The starting design was an antibody Fv set against thioredoxin H-type 1-like from Nelumbo nucifera, with both chains touching the target. All structures and outcomes here are model predictions, and experiments might show something different.

Target sequence: MQFSLQMGHVNSCSSEKYWNQYVKGSQKPVLVYFYLSYSGRSEQFYTDVADLARKHPNVNFFKVDVELLKSIAKAYDVNGTACVLLMPNENKELVVRGKFSKMDKEELEKFLKSHL

Starting design: VH: QVQLQQPGSELVRPGASVKLSCKASGYDITEYEMHWVKQRPGQGLEWIGNIEPEDGDTNYNEKFKRKATLTVDTSSNTAYMELSSLTSEDSAVYFCTVSLGKYWGQGTSVTVSS VL: DVVMTQTPLSLPVSLGDQASISCRSSQSIVNIFGDTMLHWYLQKPGQSPKLLIYKVSNRNSGVPDRFSGSGSGTDFTLKISRVEAEDLGVYFCSQSGELPSTFGGGTKLEIK

Predicted complex (target, then binder):
Amino acid sequence: MQFSLQMGHVNSCSSEKYWNQYVKGSQKPVLVYFYLSYSGRSEQFYTDVADLARKHPNVNFFKVDVELLKSIAKAYDVNGTACVLLMPNENKELVVRGKFSKMDKEELEKFLKSHL
Amino acid sequence: QVQLQQPGSELVRPGASVKLSCKASGYDITEYEMHWVKQRPGQGLEWIGNIEPEDGDTNYNEKFKRKATLTVDTSSNTAYMELSSLTSEDSAVYFCTVSLGKYWGQGTSVTVSS
Amino acid sequence: DVVMTQTPLSLPVSLGDQASISCRSSQSIVNIFGDTMLHWYLQKPGQSPKLLIYKVSNRNSGVPDRFSGSGSGTDFTLKISRVEAEDLGVYFCSQSGELPSTFGGGTKLEIK
């Protein structure tokens, strides 16, 4: 089944094909939530990330299971729960603008706003 | 690489308590939630509970809430499970495991004998 | 609690046969991320369980490709395309989508 990118939601990225097409193909800022599917702390923080996605429809939010897509997580030096903010440069290529590993909603929103 | 070391066996008396260890090596214990699983001879597996090593937060299977106490000593990279008020029904192998069971300890065989 | 029902309880096979093991959950085992948290383990006598398949269909590192997992909703299957002697033992499914995590009763794979 094919899916569409939904604004105001955290979109699931479960494959390298999806990553290349929708994450790297984004023309908007991208926040990627890397999570551990067996982690209660990742589950708790996910609700905060989802709330921020609703508040910031100008940013494309994605979630990535670190264990499922290890090569992508490794490419961004992510070993556990973290957020990575990607932004288009002048050549419309997404580049890392920052990484955020604190599990604090207010601090994550400050981080996001400071780069938008 | 990632290893979870458990003592092989413990012989204990009814009514006593025992504290089982699970020493992590090859990774920092705070990287994964630690889970504990019970297996009685010839029987299936029962999830006892888990602990988040970073803050000590726990979830228990209701069956074990008054039996088991989970702790972690991050400075020694070791998780513990204390079993209290032991009876013969507590005689079993107890495993520690992390990462969806990607890594398991070898199990500690607890025998409760008068 | 989510009940995990495995069938069959015993599965006698000849080497080279295909084997199929069923696991059914009493309710949804999808977590907050939308992941279906169904896993398969093999336990050989005197050993710890070993993870074969996680999240329905993802093979753990080092697991031969003759093992495959499938399923959706509450019905799940583990298949072994050609059984080898090293595959003998007790297979468990488990769920971690709902606390407490629960295990199936096991399926003993043995040579007939």
């Amino acid at each position: 089944m094919q899916f569409s990118l939904q604004m105001g939601h955290v979109n699931s990225c479960s494959s390298e094909k999806y990553w290349n097409q929708y994450v790297k193909g984004s023309q908007k800022p991208v926040l990627v939530y890397f999570y551990l599917s067996y982690s209660g702390r990742s589950e708790q923080f996910y609700t905060d990330v989802a709330d921020l996605a609703r508040k910031h429809p100008n940013v494309n939010f994605f979630k990535v299971d670190v264990e499922l897509l290890k090569s992508i997580a490794k490419a961004y030096d992510v070993n556990g729960t973290a957020c990575v903010l990607l932004m288009p440069n002048e050549n419309k290529e997404l580049v890392v603008r920052g990484k955020f590993s604190k599990m604090d909603k207010e601090e994550l929103e400050k981080f996001l706003k400071s780069h938008l | 690489q990632v290893q979870l070391q458990q003592p092989g066996s413990e012989l204990v008396r009814p009514g006593a308590s025992v504290k089982l260890s699970c020493k992590a090596s090859g990774y920092d214990i705070t990287e994964y939630e630690m889970h504990w699983v019970k297996q009685r001879p010839g029987q299936g597996l029962e999830w006892i509970g888990n602990i988040e090593p970073e803050d000590g937060d726990t979830n228990y299977n209701e069956k074990f809430k008054r039996k088991a106490t989970l702790t972690v000593d991050t400075s020694s990279n070791t998780a513990y499970m204390e079993l209290s008020s032991l009876t013969s029904e507590d005689s079993a192998v107890y495993f520690c495991t992390v990462s969806l069971g990607k890594y398991w300890g070898q199990g500690t065989s607890v025998t409760v004998s008068s | 609690d989510v009940v995990m029902t495995q069938t069959p309880l015993s599965l006698p096979v000849s080497l080279g046969d295909q084997a199929s093991i069923s696991c059914r959950s009493s309710q949804s085992i999808v977590n907050i991320f939308g992941d279906t948290m169904l896993h398969w383990y093999l336990q050989k006598p005197g050993q710890s369980p070993k993870l074969l398949i996680y999240k329905v269909s993802n093979r753990n590192s080092g697991v031969p490709d003759r093992f495959s997992g499938s399923g959706s909703g509450t019905d799940f299957t583990l298949k072994i395309s050609r059984v080898e002697a090293e595959d003998l033992g007790v297979y468990f499914c488990s769920q971690s989508g709902e606390l407490p995590s629960t295990f199936g009763g096991g399926t003993k794979l043995e040579i007939k």

H: and L: mark the antibody's heavy and light chains, each numbered sequentially, and target residues carry no prefix.

On the light chain, L:Phe33 lay against Tyr35, Ser37, Ser42, Glu43, Tyr46 and Lys63, with L:Ile32 alongside. L:Asp35 hydrogen-bonded to Tyr35, and L:Lys55 paired with Asp65. On the heavy chain, H:Tyr32 and H:Leu100 rested against Tyr38, while H:Glu54 and H:Lys102 formed salt bridges with Arg41 and Glu67, respectively. Each new design was built on, and compared with, the best one so far, called the reference.

## Design 1: H:S99P

H:S99P left predicted binding about level. In CDR-H3, H:Ser99 had only grazed Tyr38 and Glu67. Proline packed against Tyr38, but neighbouring H:Leu100 lost contact with that ring, so the changes may have cancelled.

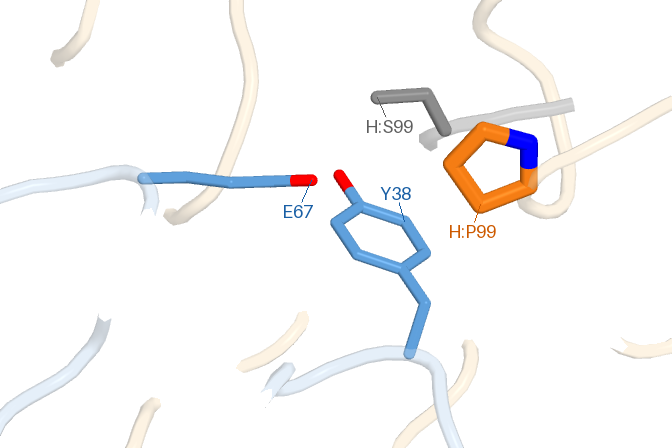
H:S99P near Tyr38 and Glu67, with the old side chain gray, the new one orange and target residues blue. In every panel, a dashed line is a polar contact in that particular model; the description keeps to bonds found in a majority of the models.

## Design 2: L:I32M

With L:I32M, the prediction hardly moved. The CDR-L1 isoleucine had leaned on Glu43 and Tyr46 in a target helix. Methionine kept the Glu43 packing and added a backbone hydrogen bond to it, but gave up Tyr46.

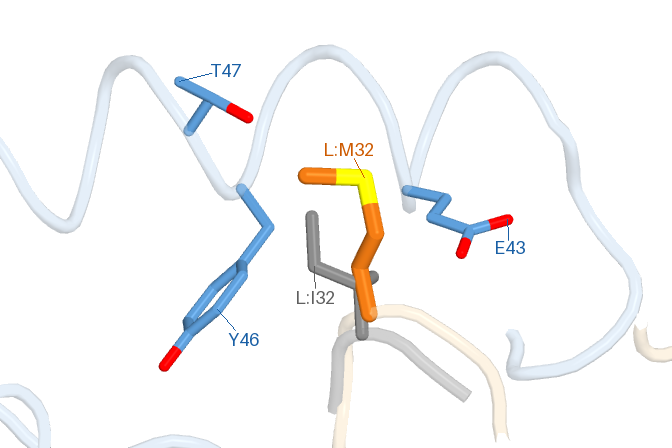
L:I32M beside Glu43, Tyr46 and Thr47.

## Design 3: L:I32F

L:I32F was predicted to bind far worse. The complex could not be placed reliably, leaving the new contacts unknown. A rigid ring may be too bulky for the spot where isoleucine met the helix.

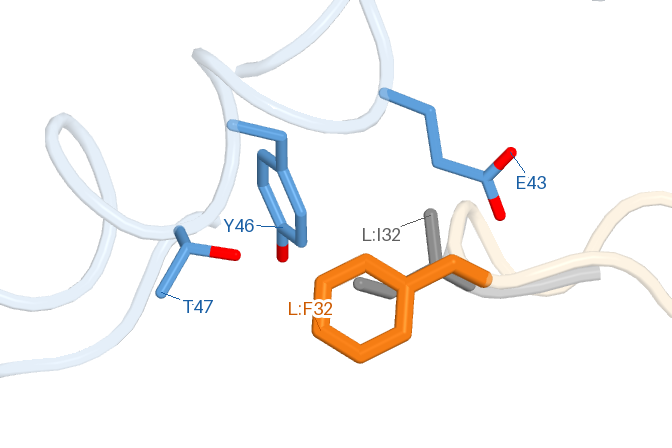
L:I32F with Glu43, Tyr46 and Thr47.

## Design 4: H:S99T

H:S99T improved the modelled interface and became the reference. Threonine packed against Tyr38, which serine had only brushed. Its extra methyl group plausibly helped because, unlike proline, it added packing without costing the H:Leu100 contact.

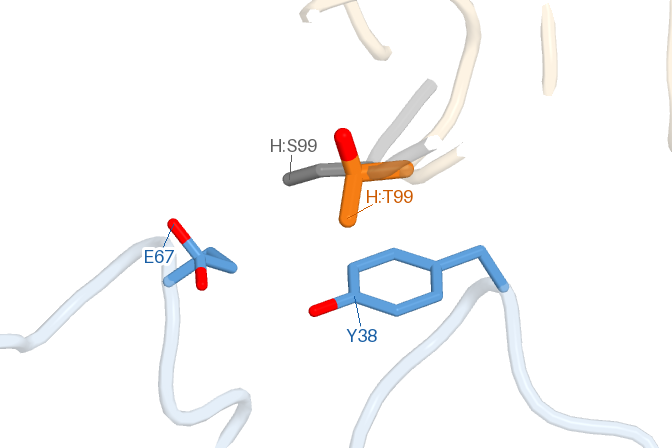
H:S99T next to Tyr38 and Glu67.

## Design 5: L:D35E

L:D35E came out far behind in the prediction. Like aspartate, glutamate hydrogen-bonded to Tyr35 and sat near the negative Asp65, and it also packed against Tyr35. The longer acid may fit awkwardly, but the contacts do not explain so large a drop.

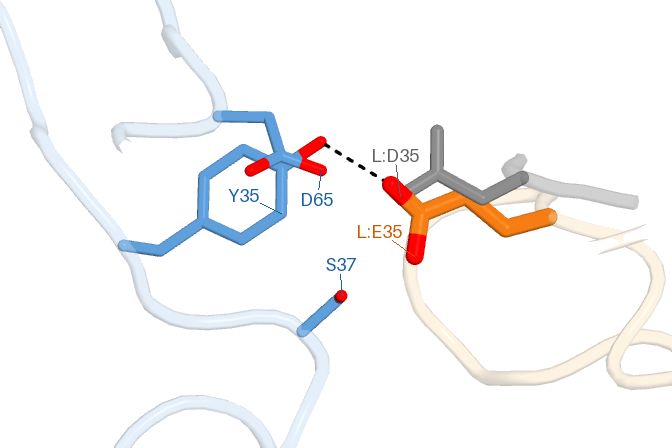
L:D35E among Tyr35, Ser37 and Asp65.

## Design 6: L:D35L

L:D35L made a poorer predicted binder. Leucine removed the like charge near Asp65 but replaced the Tyr35 hydrogen bond with packing. Elsewhere, L:Lys55 gained contacts with Ser37 and Leu68, while H:Glu52 lost a salt bridge to Arg41. The polar losses may have outweighed the relief from repulsion.

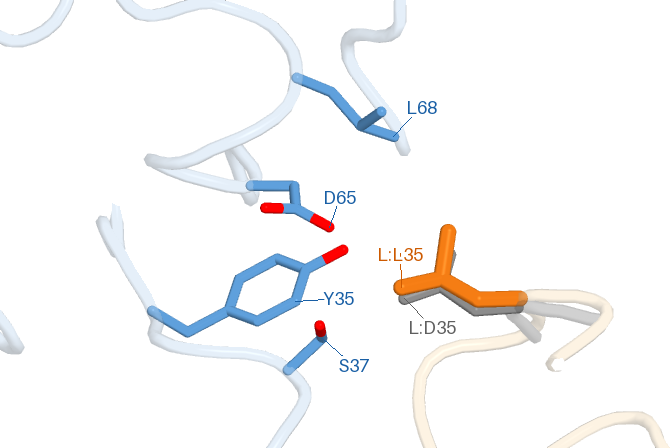
L:D35L with Tyr35, Ser37, Asp65 and Leu68.

## Design 7: H:D55L and L:F33W

With H:D55L and L:F33W together, the modelled interface deteriorated sharply. In CDR-H2, leucine forfeited the salt bridge from H:Asp55 to Arg41. Tryptophan kept phenylalanine's packing partners and added Tyr33, but lost a backbone hydrogen bond to Lys63. Despite some gains elsewhere, L:Ile32 also lost Tyr46 and L:Asp35 its bond to Tyr35. The larger ring may have disturbed its loop, though neither mutation was tested alone.

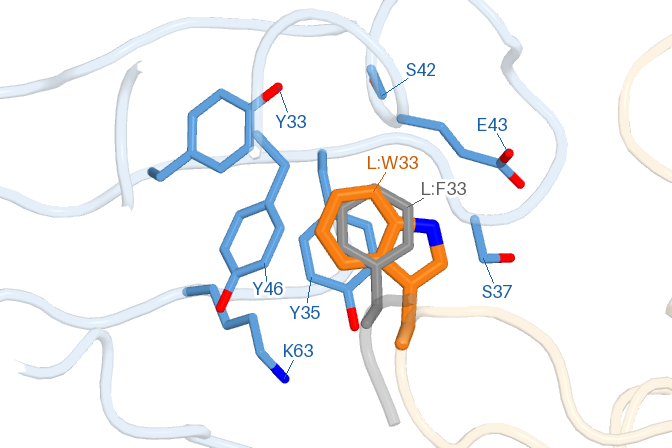
L:F33W amid Tyr33, Tyr35, Ser37, Ser42, Glu43, Tyr46 and Lys63.

## Design 8: L:N58V

L:N58V was predicted to bind about as well as the reference. Both side chains merely skimmed Leu68, suggesting that this CDR-L2 position was peripheral.

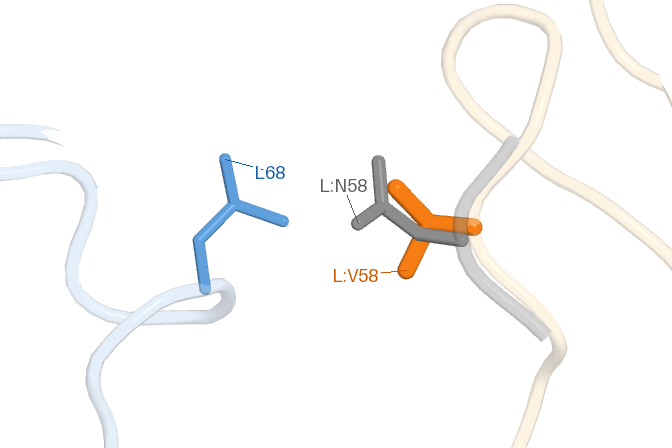
L:N58V near Leu68.

## Design 9: H:T99N and L:D35I

The combination of H:T99N and L:D35I fell far behind in the prediction. No dependable pose emerged. The replaced residues had packed against Tyr38 and hydrogen-bonded to Tyr35, respectively, and either substitution could have contributed.

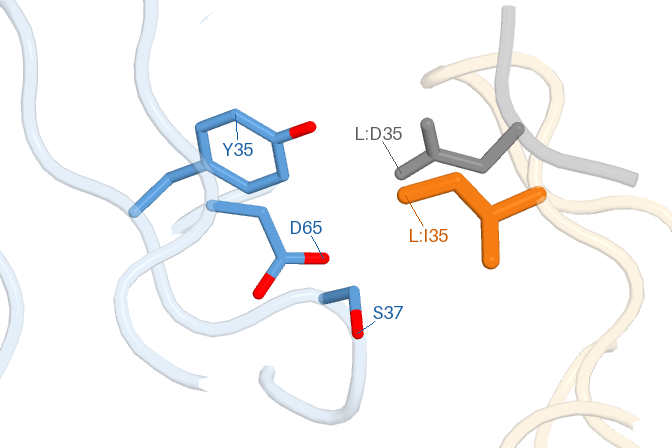
L:D35I with Tyr35, Ser37 and Asp65.

## Design 10: L:I32V

L:I32V roughly tied with the reference in the prediction. Valine still reached Glu43 and Tyr46, although L:Phe33 lost its packing against Ser37. A smaller branched side chain apparently sufficed.

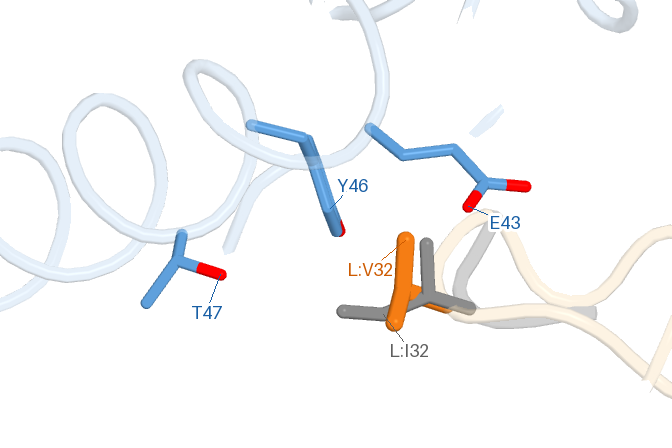
L:I32V beside Glu43, Tyr46 and Thr47.

## Design 11: H:D55Y

Predicted binding held steady with H:D55Y. The salt bridge to Arg41 gave way to packing against the same residue. Aromatic rings often sit well against arginine, which may have compensated.

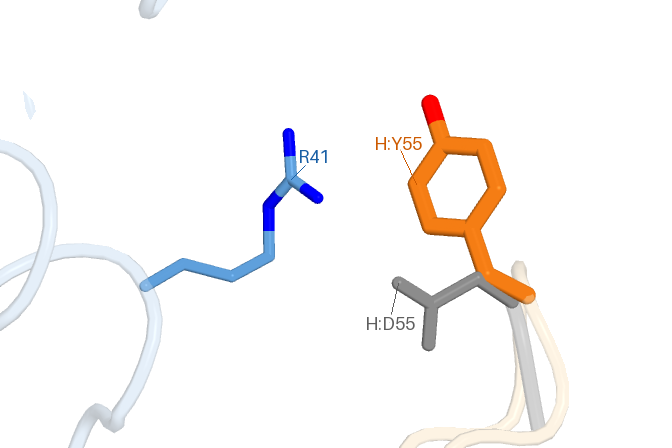
H:D55Y next to Arg41.

## Design 12: H:I29R

H:I29R came out ahead in the prediction and joined H:S99T in the reference. The CDR-H1 isoleucine had made no lasting target contact. Arginine formed a salt bridge with Glu67, hydrogen-bonded to Tyr38 and the Asn79 backbone, and packed against Asn79. Nearby, H:Glu31 gained contacts with Leu36 and Thr81. Arginine's length and positive charge probably let the loop engage this polar patch.

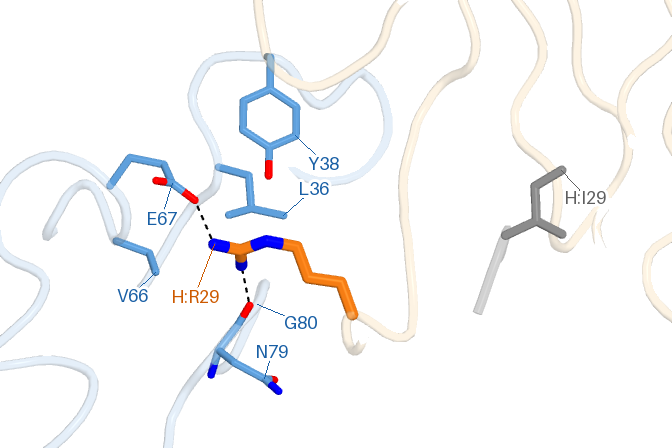
H:I29R near Tyr38, Glu67 and Asn79, with the old binder laid onto the new pose.

## Design 13: H:K102E

H:K102E made little difference to predicted binding. Lysine in the reference sat near the positive Lys70. Glutamate formed a salt bridge with it but lay close to the negative Glu67, seemingly exchanging one repulsion for another.

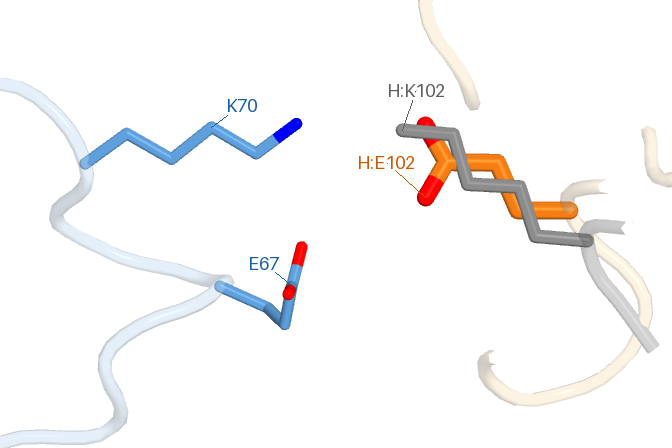
H:K102E with Glu67 and Lys70.

## Design 14: H:T30D and H:K102E

Pairing H:T30D with H:K102E gave a much poorer predicted binder. H:Asp30 touched Asn79, where threonine had made no stable contact. H:Glu102, however, sat near Glu67 without the Lys70 salt bridge, and H:Arg29 lost its hydrogen bond to Tyr38. Uncompensated repulsion is one possible cause, but the result belongs to the pair.

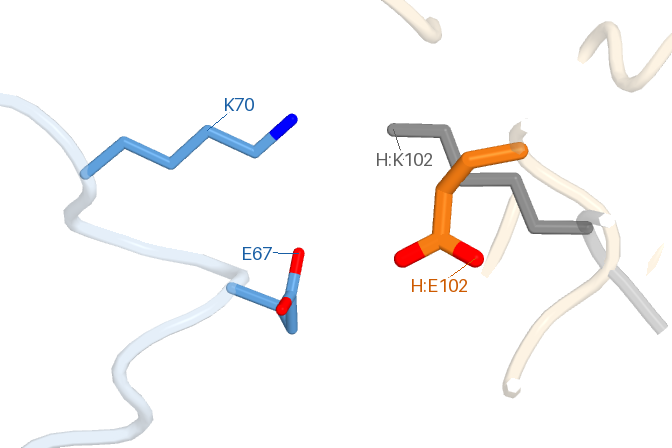
H:K102E in the double mutant, with Glu67 and Lys70.

## Design 15: H:D28N and L:D35E

H:D28N plus L:D35E was predicted to bind worse. H:Asn28 lost aspartate's faint touch on Asn79, and L:Glu35 again met Tyr35 close to Asp65. Given its earlier result alone, L:D35E was the likelier cause.

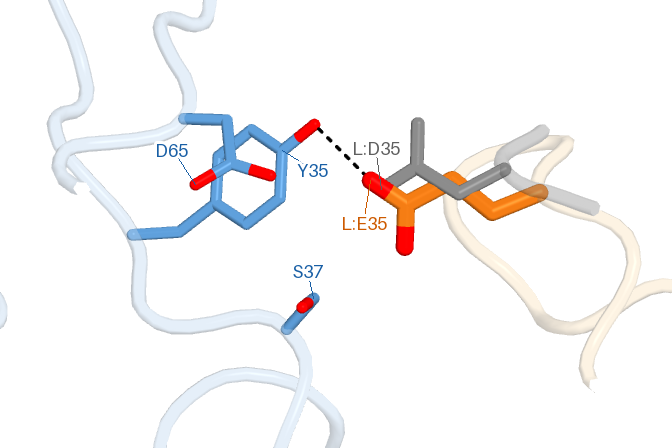
L:D35E in the double mutant, with Tyr35, Ser37 and Asp65.

## Design 16: H:T30D and L:E98R

H:T30D with L:E98R produced a better predicted binder, and both entered the reference. Unlike threonine, H:Asp30 packed against Asn79, and their backbones shared a hydrogen bond. H:Glu31 gained a bond to Ser39, while H:Arg29 lost its bonds to Tyr38 and Asn79. In CDR-L3, neither L:Glu98 nor L:Arg98 consistently touched the target, though a longer-range charge effect remained possible.

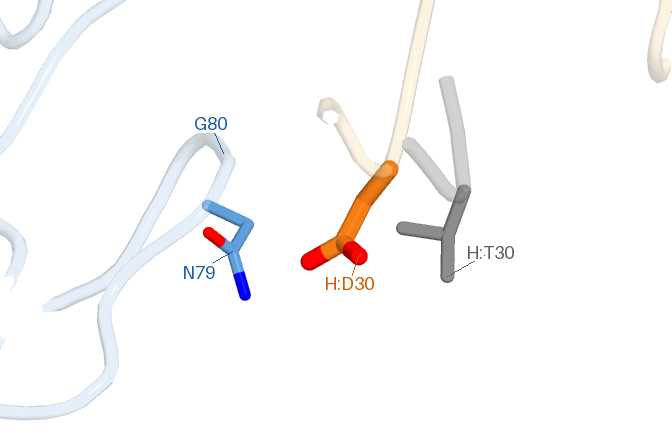
H:T30D beside Asn79 and Gly80.

## Design 17: H:D30A

The modelled interface deteriorated with H:D30A, so aspartate stayed. Alanine lost both Asn79 contacts, and H:Glu31 lost its bond to Ser39. Alanine has the same backbone groups, so the aspartate side chain may have helped position the loop.

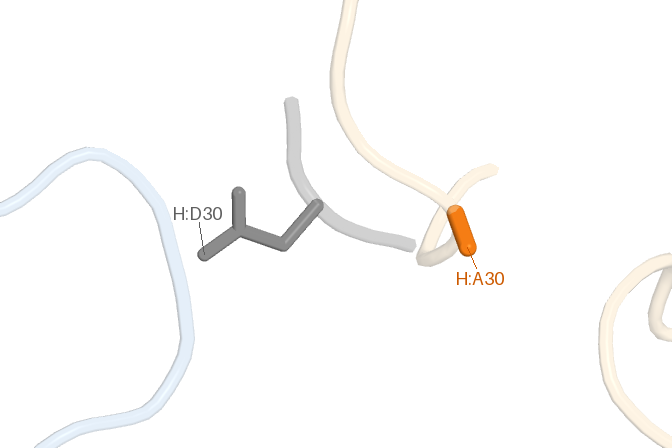
H:D30A, with the old binder laid onto the new pose and no target residue close enough to draw.

## The final design

Design 16 was the best overall and was predicted to bind far better than the start, with a confidently modelled interface. It carried H:I29R, H:T30D, H:S99T and L:E98R.

Final design: VH: QVQLQQPGSELVRPGASVKLSCKASGYDRDEYEMHWVKQRPGQGLEWIGNIEPEDGDTNYNEKFKRKATLTVDTSSNTAYMELSSLTSEDSAVYFCTVTLGKYWGQGTSVTVSS VL: DVVMTQTPLSLPVSLGDQASISCRSSQSIVNIFGDTMLHWYLQKPGQSPKLLIYKVSNRNSGVPDRFSGSGSGTDFTLKISRVEAEDLGVYFCSQSGRLPSTFGGGTKLEIK

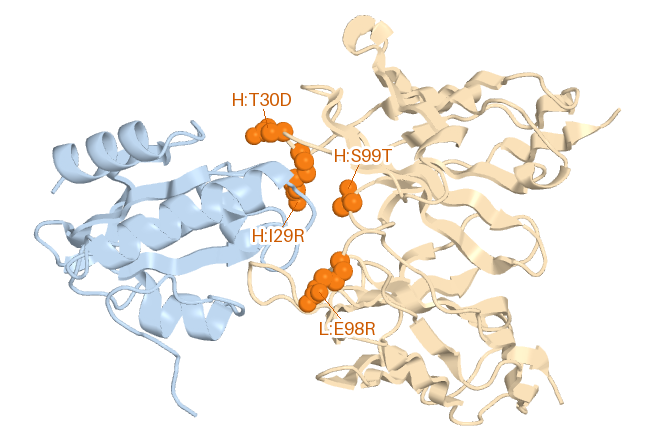
The final complex, with the target pale blue, the binder pale orange and side chains that differ from the start as orange spheres.

## What this target wants

The predictions favored a polar CDR-H1 against the target's loops: a long, positive H:Arg29 reaching Glu67, H:Asp30 against Asn79, and H:Glu31 bonding to Ser39, Arg41 and Thr81. At Tyr38, they favored compact H:Thr99 packing alongside H:Leu100. H:Glu54 and L:Lys55 kept salt bridges to Arg41 and Asp65, although neither was varied.

On the light chain, the favored arrangement had aromatic L:Phe33 making broad contact, an isoleucine, valine or methionine at L:32, and short L:Asp35 bonding to Tyr35 despite the nearby Asp65.

The predictions argued against phenylalanine at L:32, glutamate or leucine at L:35, and alanine at H:30. L:F33W with H:D55L, H:T99N with L:D35I, and H:T30D with H:K102E were also strongly disfavored as pairs.